Researcher: Which surface does the binder cover? The target is a hemerythrin-like domain-containing protein from Psychroflexus.

Target sequence: MEEHPAIESFRHEHQHGLHFCWTIQKGFQKGTDLKRMQAYAEFFYINYLEDHFQFEEEMVFPILGNENELVKKAKREHRRIKRLFFDRDNLLKSLSLLEEELYSLIRFEEHELYKAVLDHASDEQLESIENSHQTLKEEDYPDHFWE

Starting minibinder: MFKPLTEFQFYALWRVYKGAQEFLENGGTIQQLDHIVYRIRFLLVNVYGLDESYLPPFDEDEPDVYLNAFLEKFKDHIEEQKKKFPNLDLSFDD

The two are predicted to dock like this:
Amino acid sequence: MEEHPAIESFRHEHQHGLHFCWTIQKGFQKGTDLKRMQAYAEFFYINYLEDHFQFEEEMVFPILGNENELVKKAKREHRRIKRLFFDRDNLLKSLSLLEEELYSLIRFEEHELYKAVLDHASDEQLESIENSHQTLKEEDYPDHFWE
Amino acid sequence: MFKPLTEFQFYALWRVYKGAQEFLENGGTIQQLDHIVYRIRFLLVNVYGLDESYLPPFDEDEPDVYLNAFLEKFKDHIEEQKKKFPNLDLSFDD
Repeated sequence: MEEHPAIESFRHEHQHGLHFCWTIQKGFQKGTDLKRMQAYAEFFYINYLEDHFQFEEEMVFPILGNENELVKKAKREHRRIKRLFFDRDNLLKSLSLLEEELYSLIRFEEHELYKAVLDHASDEQLESIENSHQTLKEEDYPDHFWE
Repeated sequence: MFKPLTEFQFYALWRVYKGAQEFLENGGTIQQLDHIVYRIRFLLVNVYGLDESYLPPFDEDEPDVYLNAFLEKFKDHIEEQKKKFPNLDLSFDD
């Protein structure tokens, strides 16, 4: 599997998304108050995931272009996941779907989309991404319900 | 045979059980399959205290073997637990 620091920076950020998915499963296992879980979900989206999606759409996806089917799929999933983060009608269902769909999106991006980007990108494009991408740092959240 | 579940534990199990059924009937992406297997393994270890050998080894080229084994082993448990939560919304939509 090809690697490049520009893309590995984005893969590293995915570890925080996979951790979020794991916290939802732990919350369900432990019977955690769904409102506590939703408070964390909102914090995670606003303070981390939204910027990650924006950076992908601005820096990474353009290498393949807007008509590329992988890009279209990823953008659809970004919009769908945003809706789920703010859907409070049925928290049990929306939190479960968030865990399912974010996990699948991350795996799709790493195994299909990023591979296509590495195959298409010039060295100059990858260097530009590497120089422009500010590594996201997840801020501490005080309620560790998953522990 | 299996221990009783809380409502949230049952909902998590039910979601992956239905997901496995839908995958077998209608197909899906490799990423959806990866997630189904991930969640099954989480439930086996963290909810039931079972190791991964409780089900046959997963082979992505023949996923139906693993998924059918999961469905068969948990079918009666699912039906029993459903009766405990008659007001839980089990609709399965996107």

Modeller: A mostly helical face, running from a hydrophobic patch at target Phe28, Leu34 and Leu92, past acidic Glu99 and Glu100, to Arg107 and Phe108. Two binder helices and a loop lie against it. All structures and binding effects here are predictions, not measurements.

Researcher: Each mutant changes the incumbent, the best binder so far. What does Phe42→Leu/Leu88→Phe/Ser91→Thr do?

Modeller: It ranks far lower. Originally, helix 2's Phe42 rests on target Trp22, Gln25 and Lys26, while in the loop Leu88 grazes target Leu92 and Ser91 hydrogen-bonds to target Lys93. The mutant has no reliable placement, so the cause is unclear.

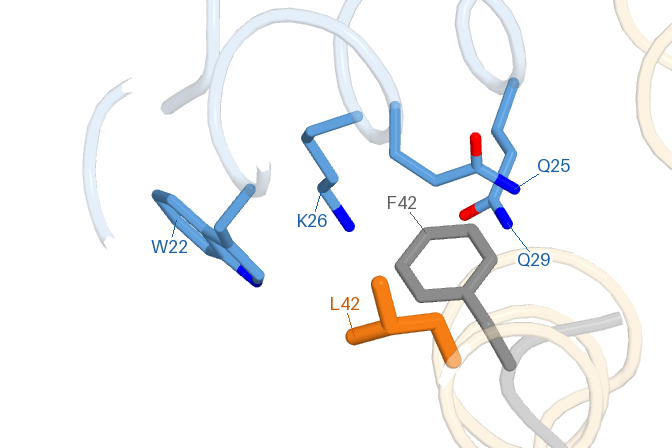
Phe42→Leu beside target Trp22, Gln25 and Lys26, with the old side chain gray, the new orange and target residues blue. The close-ups each come from a single predicted structure, whose polar contacts are dashed; the text counts only contacts that most of the models share.

Researcher: And Gln31→Leu/Phe42→Leu?

Modeller: Predicted affinity decreases. On helix 2, Gln31 touches target Ser104, Arg107 and Phe108 and hydrogen-bonds to Glu112. Leucine cannot make that bond and reaches only Arg107 and His111. Leu42 trades the ring's contacts for target Gln29. Either loss could matter.

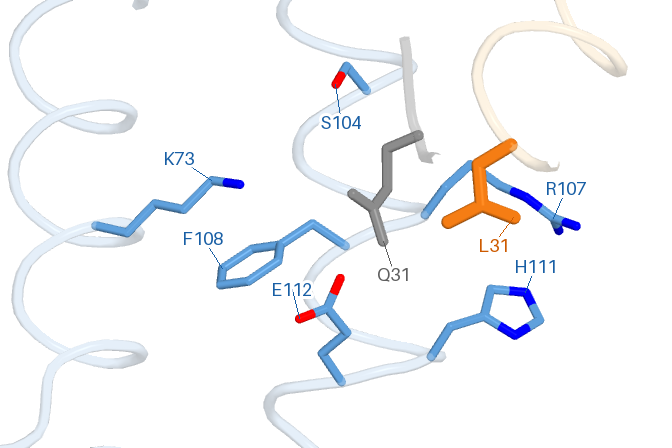
Gln31→Leu with target Arg107, His111 and Glu112.

Researcher: What about Phe8→Ala/Ala12→Asn/Ser91→Asn?

Modeller: That is a much poorer predicted binder. Helix 1's Phe8 covers target Phe28, Gly31, Leu34 and Leu92; alanine reaches only Phe28, probably leaving the patch underfilled. Asn12 still touches target Phe28, but Asn91 loses the bonds to target Lys93.

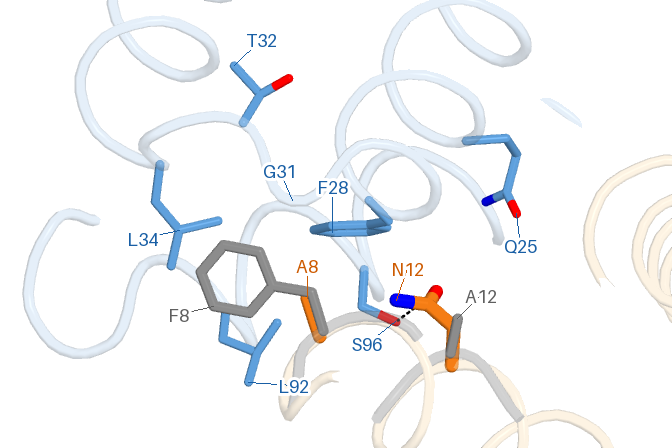
Phe8→Ala/Ala12→Asn with target Phe28, Leu34 and Leu92.

Researcher: How does Phe8→Gln/Tyr38→His/Asn46→Asp fare?

Modeller: It is far superior by the score and becomes the incumbent. Gln8 retains phenylalanine's contacts, and its amide adds a hydrogen bond to the target's Thr32 backbone. On helix 2, His38 preserves the bond to target Gln25 and contact with Tyr103, while Asp46 keeps a backbone bond to target Gln29. The added bond plausibly helps, though no change is tested alone.

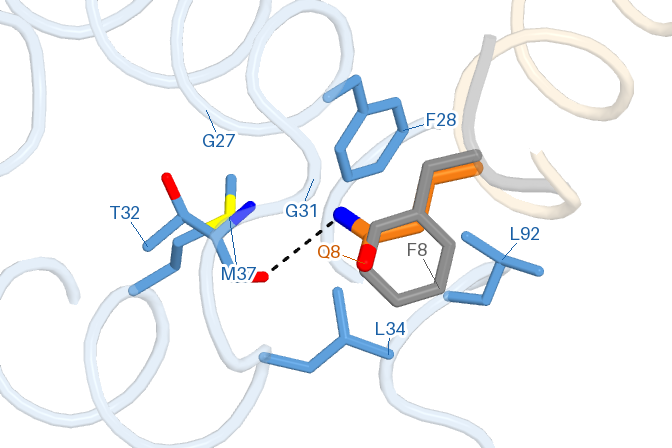
Phe8→Gln with target Phe28, Thr32, Leu34 and Leu92.

Researcher: Then Tyr11→Arg/Asp89→Glu/Asp94→Phe?

Modeller: Predicted affinity decreases sharply, and the pose is uncertain. In the incumbent, helix 1's Tyr11 lies on target Leu92, Lys93 and Ser96; in the loop, Asp89 brushes target Asn90 and Asp94 pairs with target Arg80. An arginine near that lysine might be repelled, but this is conjecture.

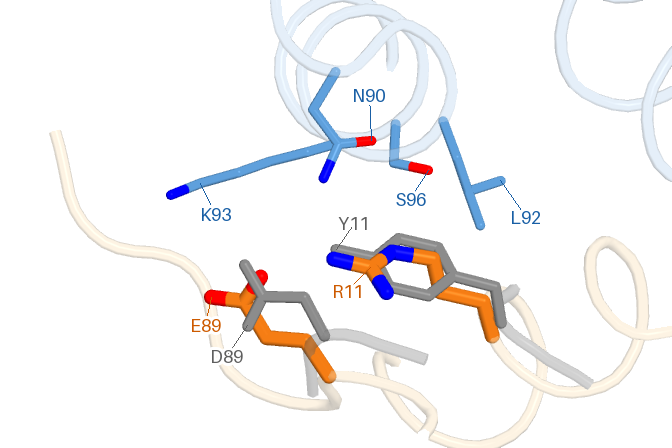
Tyr11→Arg/Asp89→Glu near target Asn90, Leu92 and Lys93.

Researcher: What happens with Gln9→Glu/Arg39→Tyr/Leu88→Gln?

Modeller: This mutant is far inferior by the score, with no dependable docking. Helix 1's Gln9 normally bonds to the target's Gln29 backbone, and helix 2's Arg39 engages target Ser96 and Glu99. Tyrosine cannot form that salt bridge, which may matter more than replacing the peripheral Leu88.

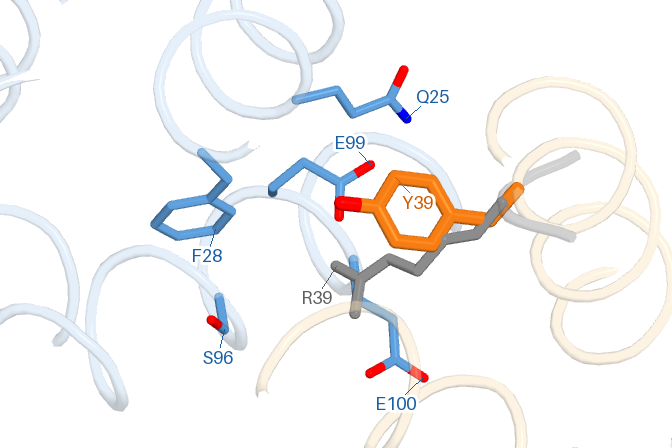
Arg39→Tyr with target Ser96, Glu99 and Glu100.

Researcher: And Asp46→Val/Ser91→Gln/Asp94→Tyr?

Modeller: It ranks much lower. Val46 touches target Gln29 without the backbone bond, Gln91 lets go of target Lys93, and Tyr94 exchanges the salt bridge with target Arg80 for glancing contacts. Polar links vanish at each site, so blame is hard to assign.

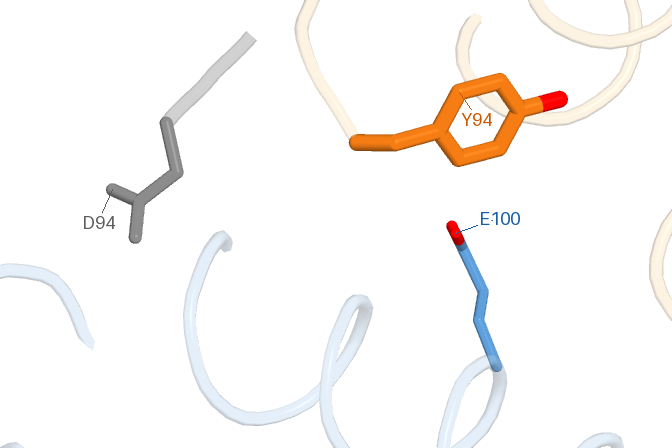
Asp94→Tyr near target Glu100, with the old binder laid onto the new pose.

Researcher: What about Glu7→Ser/Gln32→Arg/Phe42→Leu?

Modeller: Predicted affinity decreases greatly. Binder positions 7 and 32 have little target contact before or after. Phe42 spans target Gln25, Lys26 and Gln29, whereas leucine keeps only Gln25. Every Leu42 mutant so far ranks lower, suggesting the broad ring matters, although other changes always accompany it.

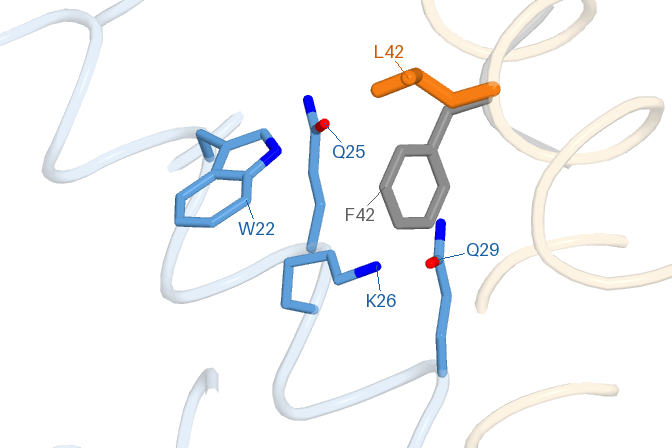
Phe42→Leu with target Gln25, Lys26 and Gln29.

Researcher: How does Ala12→Met/Gln31→Tyr compare?

Modeller: It is a better predicted binder and takes over as incumbent. Methionine settles against target Phe28, which alanine only skims. Tyr31 keeps glutamine's bonds to target Ser104 and Glu112 and extends its packing to His111 and Glu112. Both larger side chains seem to fill available space, and binder Asp34 also gains a bond to target Tyr103.

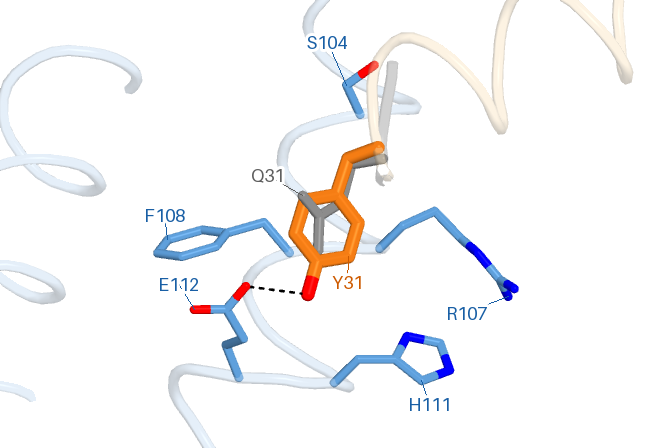
Gln31→Tyr with target Ser104, Phe108, His111 and Glu112.

Researcher: And Gln8→Arg/Met12→Gly?

Modeller: The mutant ranks far lower. Arg8 keeps the bond to target Thr32 but loses Leu92, and Gly12 scarcely reaches target Phe28. The hydrophobic patch is less covered, and glycine may also loosen helix 1.

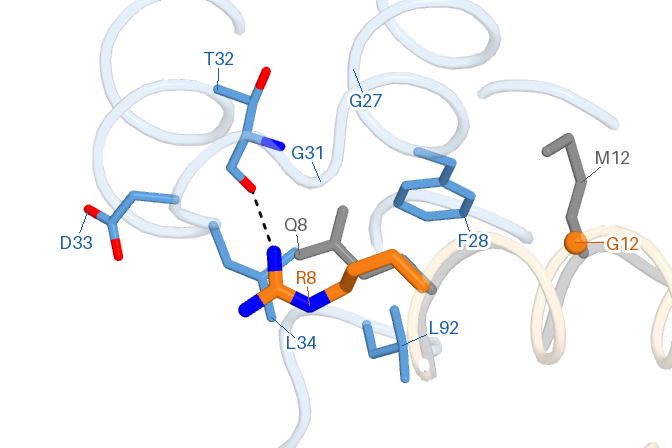
Gln8→Arg/Met12→Gly with target Phe28, Thr32 and Leu92.

Researcher: What does Gln8→Glu/Tyr31→Lys do?

Modeller: It makes a far poorer predicted binder. Glu8 packs like glutamine but cannot donate the hydrogen bond to target Thr32. Lys31 loses tyrosine's bonds and puts positive charge beside target Arg107, whose salt bridge with binder Asp34 disappears. Both changes look unfavorable.

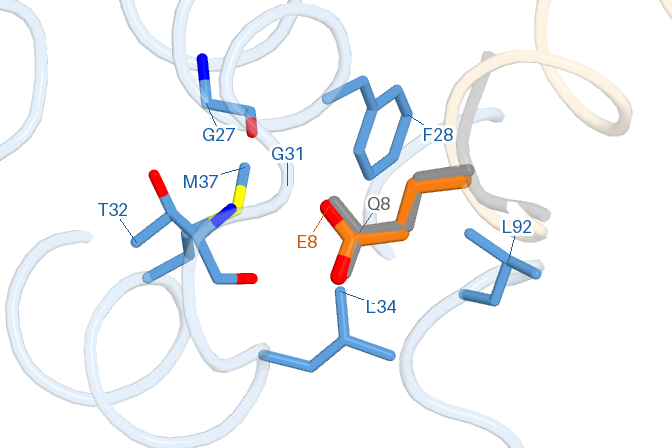
Gln8→Glu with target Phe28, Thr32 and Leu34.

Researcher: Then Asp34→Glu/His35→Asn?

Modeller: Predicted affinity is essentially unchanged, so the incumbent stays. On helix 2, Glu34 preserves the bond to target Tyr103 and the salt bridge with Arg107. Asn35, like histidine, bonds to target Glu99 and touches Glu100 and Tyr103. Conserved polar chemistry probably explains the tolerance.

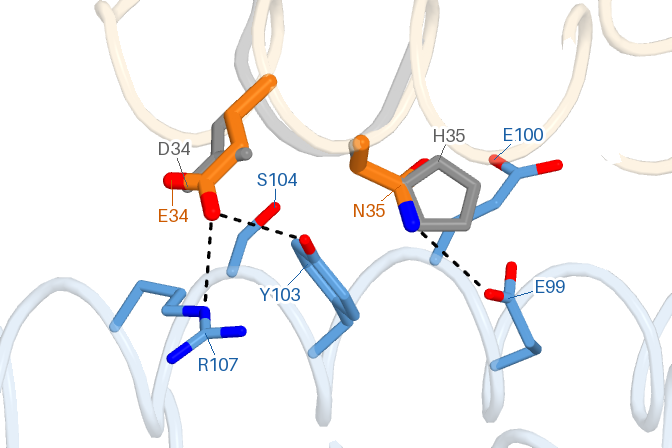
Asp34→Glu/His35→Asn with target Glu99, Tyr103 and Arg107.

Researcher: And Ser91→Asp/Asp94→Tyr?

Modeller: It ranks about level and is not kept. Asp91 loses target Lys93, but binder Asp93 gains a salt bridge there, perhaps compensating. Tyr94 replaces the salt bridge to target Arg80 with a backbone bond. These loop side chains appear replaceable, which casts suspicion on Val46 in the earlier Tyr94 mutant.

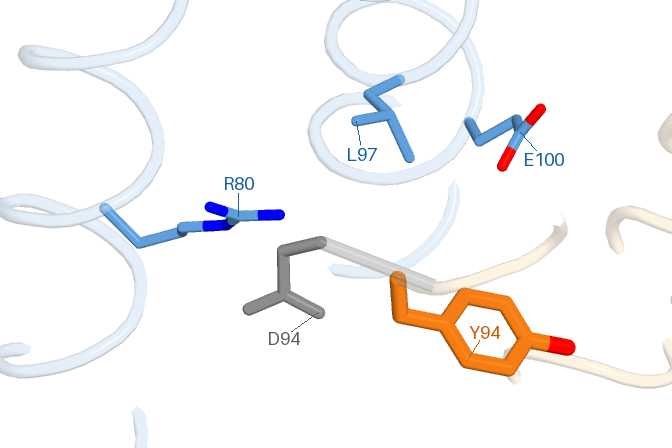
Asp94→Tyr near target Arg80, with the old binder laid onto the new pose.

Researcher: What about Gln32→Ser/Asp93→Tyr?

Modeller: That is inferior by the score. Ser32 grazes target Ser104 as glutamine does, and Tyr93 keeps the backbone bond to target Lys93, so the local contacts explain little. Binder Tyr31 does shift from target Ser104 toward Glu100.

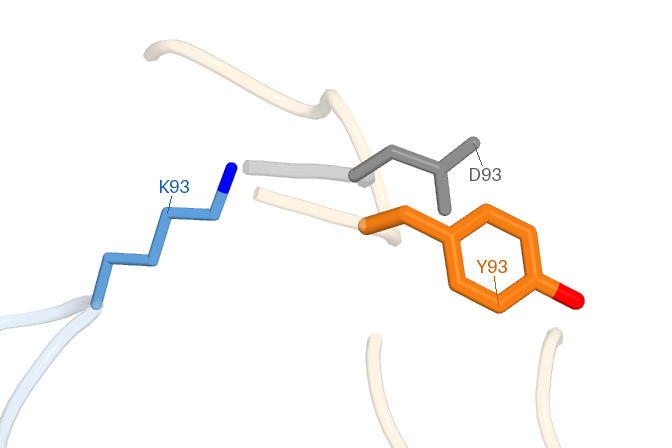
Asp93→Tyr with target Lys93.

Researcher: How does Gln8→Lys/Tyr11→Gln/His35→Gln fare?

Modeller: Predicted affinity decreases steeply, and no pose is trustworthy. The incumbent's Gln8 and Tyr11 both cover target Leu92, while its His35 bonds to target Glu99. Since position 35 tolerates asparagine, the helix 1 changes are likelier causes, though unproven.

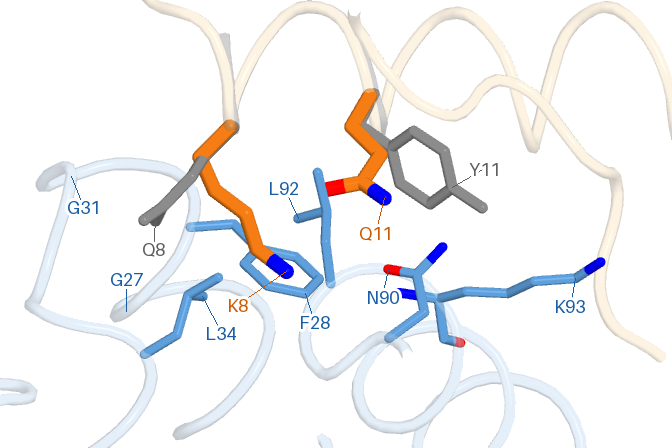
Gln8→Lys/Tyr11→Gln near target Phe28, Leu92 and Lys93, with the mutant laid onto the earlier design's pose.

Researcher: And Gln9→His/Arg15→Leu?

Modeller: It ranks far lower. His9 still bonds to the target's Gln29 backbone and adds Phe28's. Helix 1's Arg15 touches target Leu97 and forms a salt bridge with Glu100, whereas leucine merely brushes Ser96. Losing that charge pair is the likelier cause.

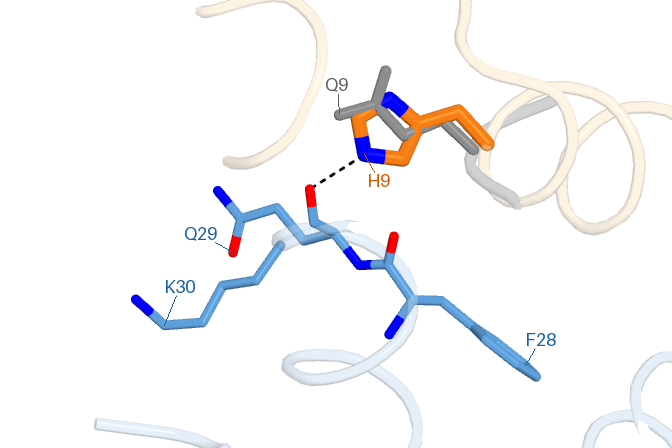
Gln9→His with target Phe28 and Gln29.

Researcher: Which design is best overall?

Modeller: The one carrying Phe8→Gln/Ala12→Met/Gln31→Tyr/Tyr38→His/Asn46→Asp. It ranks far higher than the start, with a confidently predicted interface.

Final sequence: MFKPLTEQQFYMLWRVYKGAQEFLENGGTIYQLDHIVHRIRFLLVDVYGLDESYLPPFDEDEPDVYLNAFLEKFKDHIEEQKKKFPNLDLSFDD

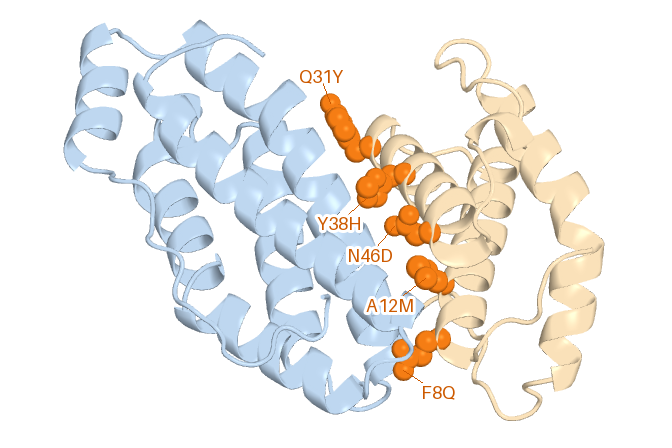
The final complex, target pale blue and binder pale orange, with side chains that differ from the start as orange spheres.

Researcher: What does this target want from a binder?

Modeller: On helix 1, the predictions favor covering target Phe28 and Leu92 with a neutral hydrogen-bond donor at binder position 8, an aromatic at 11 and a long hydrophobic side chain at 12. Arginines at 15 and 39 suit the target's glutamates.

On helix 2, they favor tyrosine at 31, an acid at 34 facing target Arg107, hydrogen-bonding side chains at 35 and 38, phenylalanine at 42, and aspartate at 46 by target Gln29. The loop is more forgiving at 91 and 94.

They disfavor charge or a tiny side chain at 8, glycine at 12, leucine or lysine at 31, leucine at 42, and removing either arginine. Because the changes come in groups, each preference remains an inference.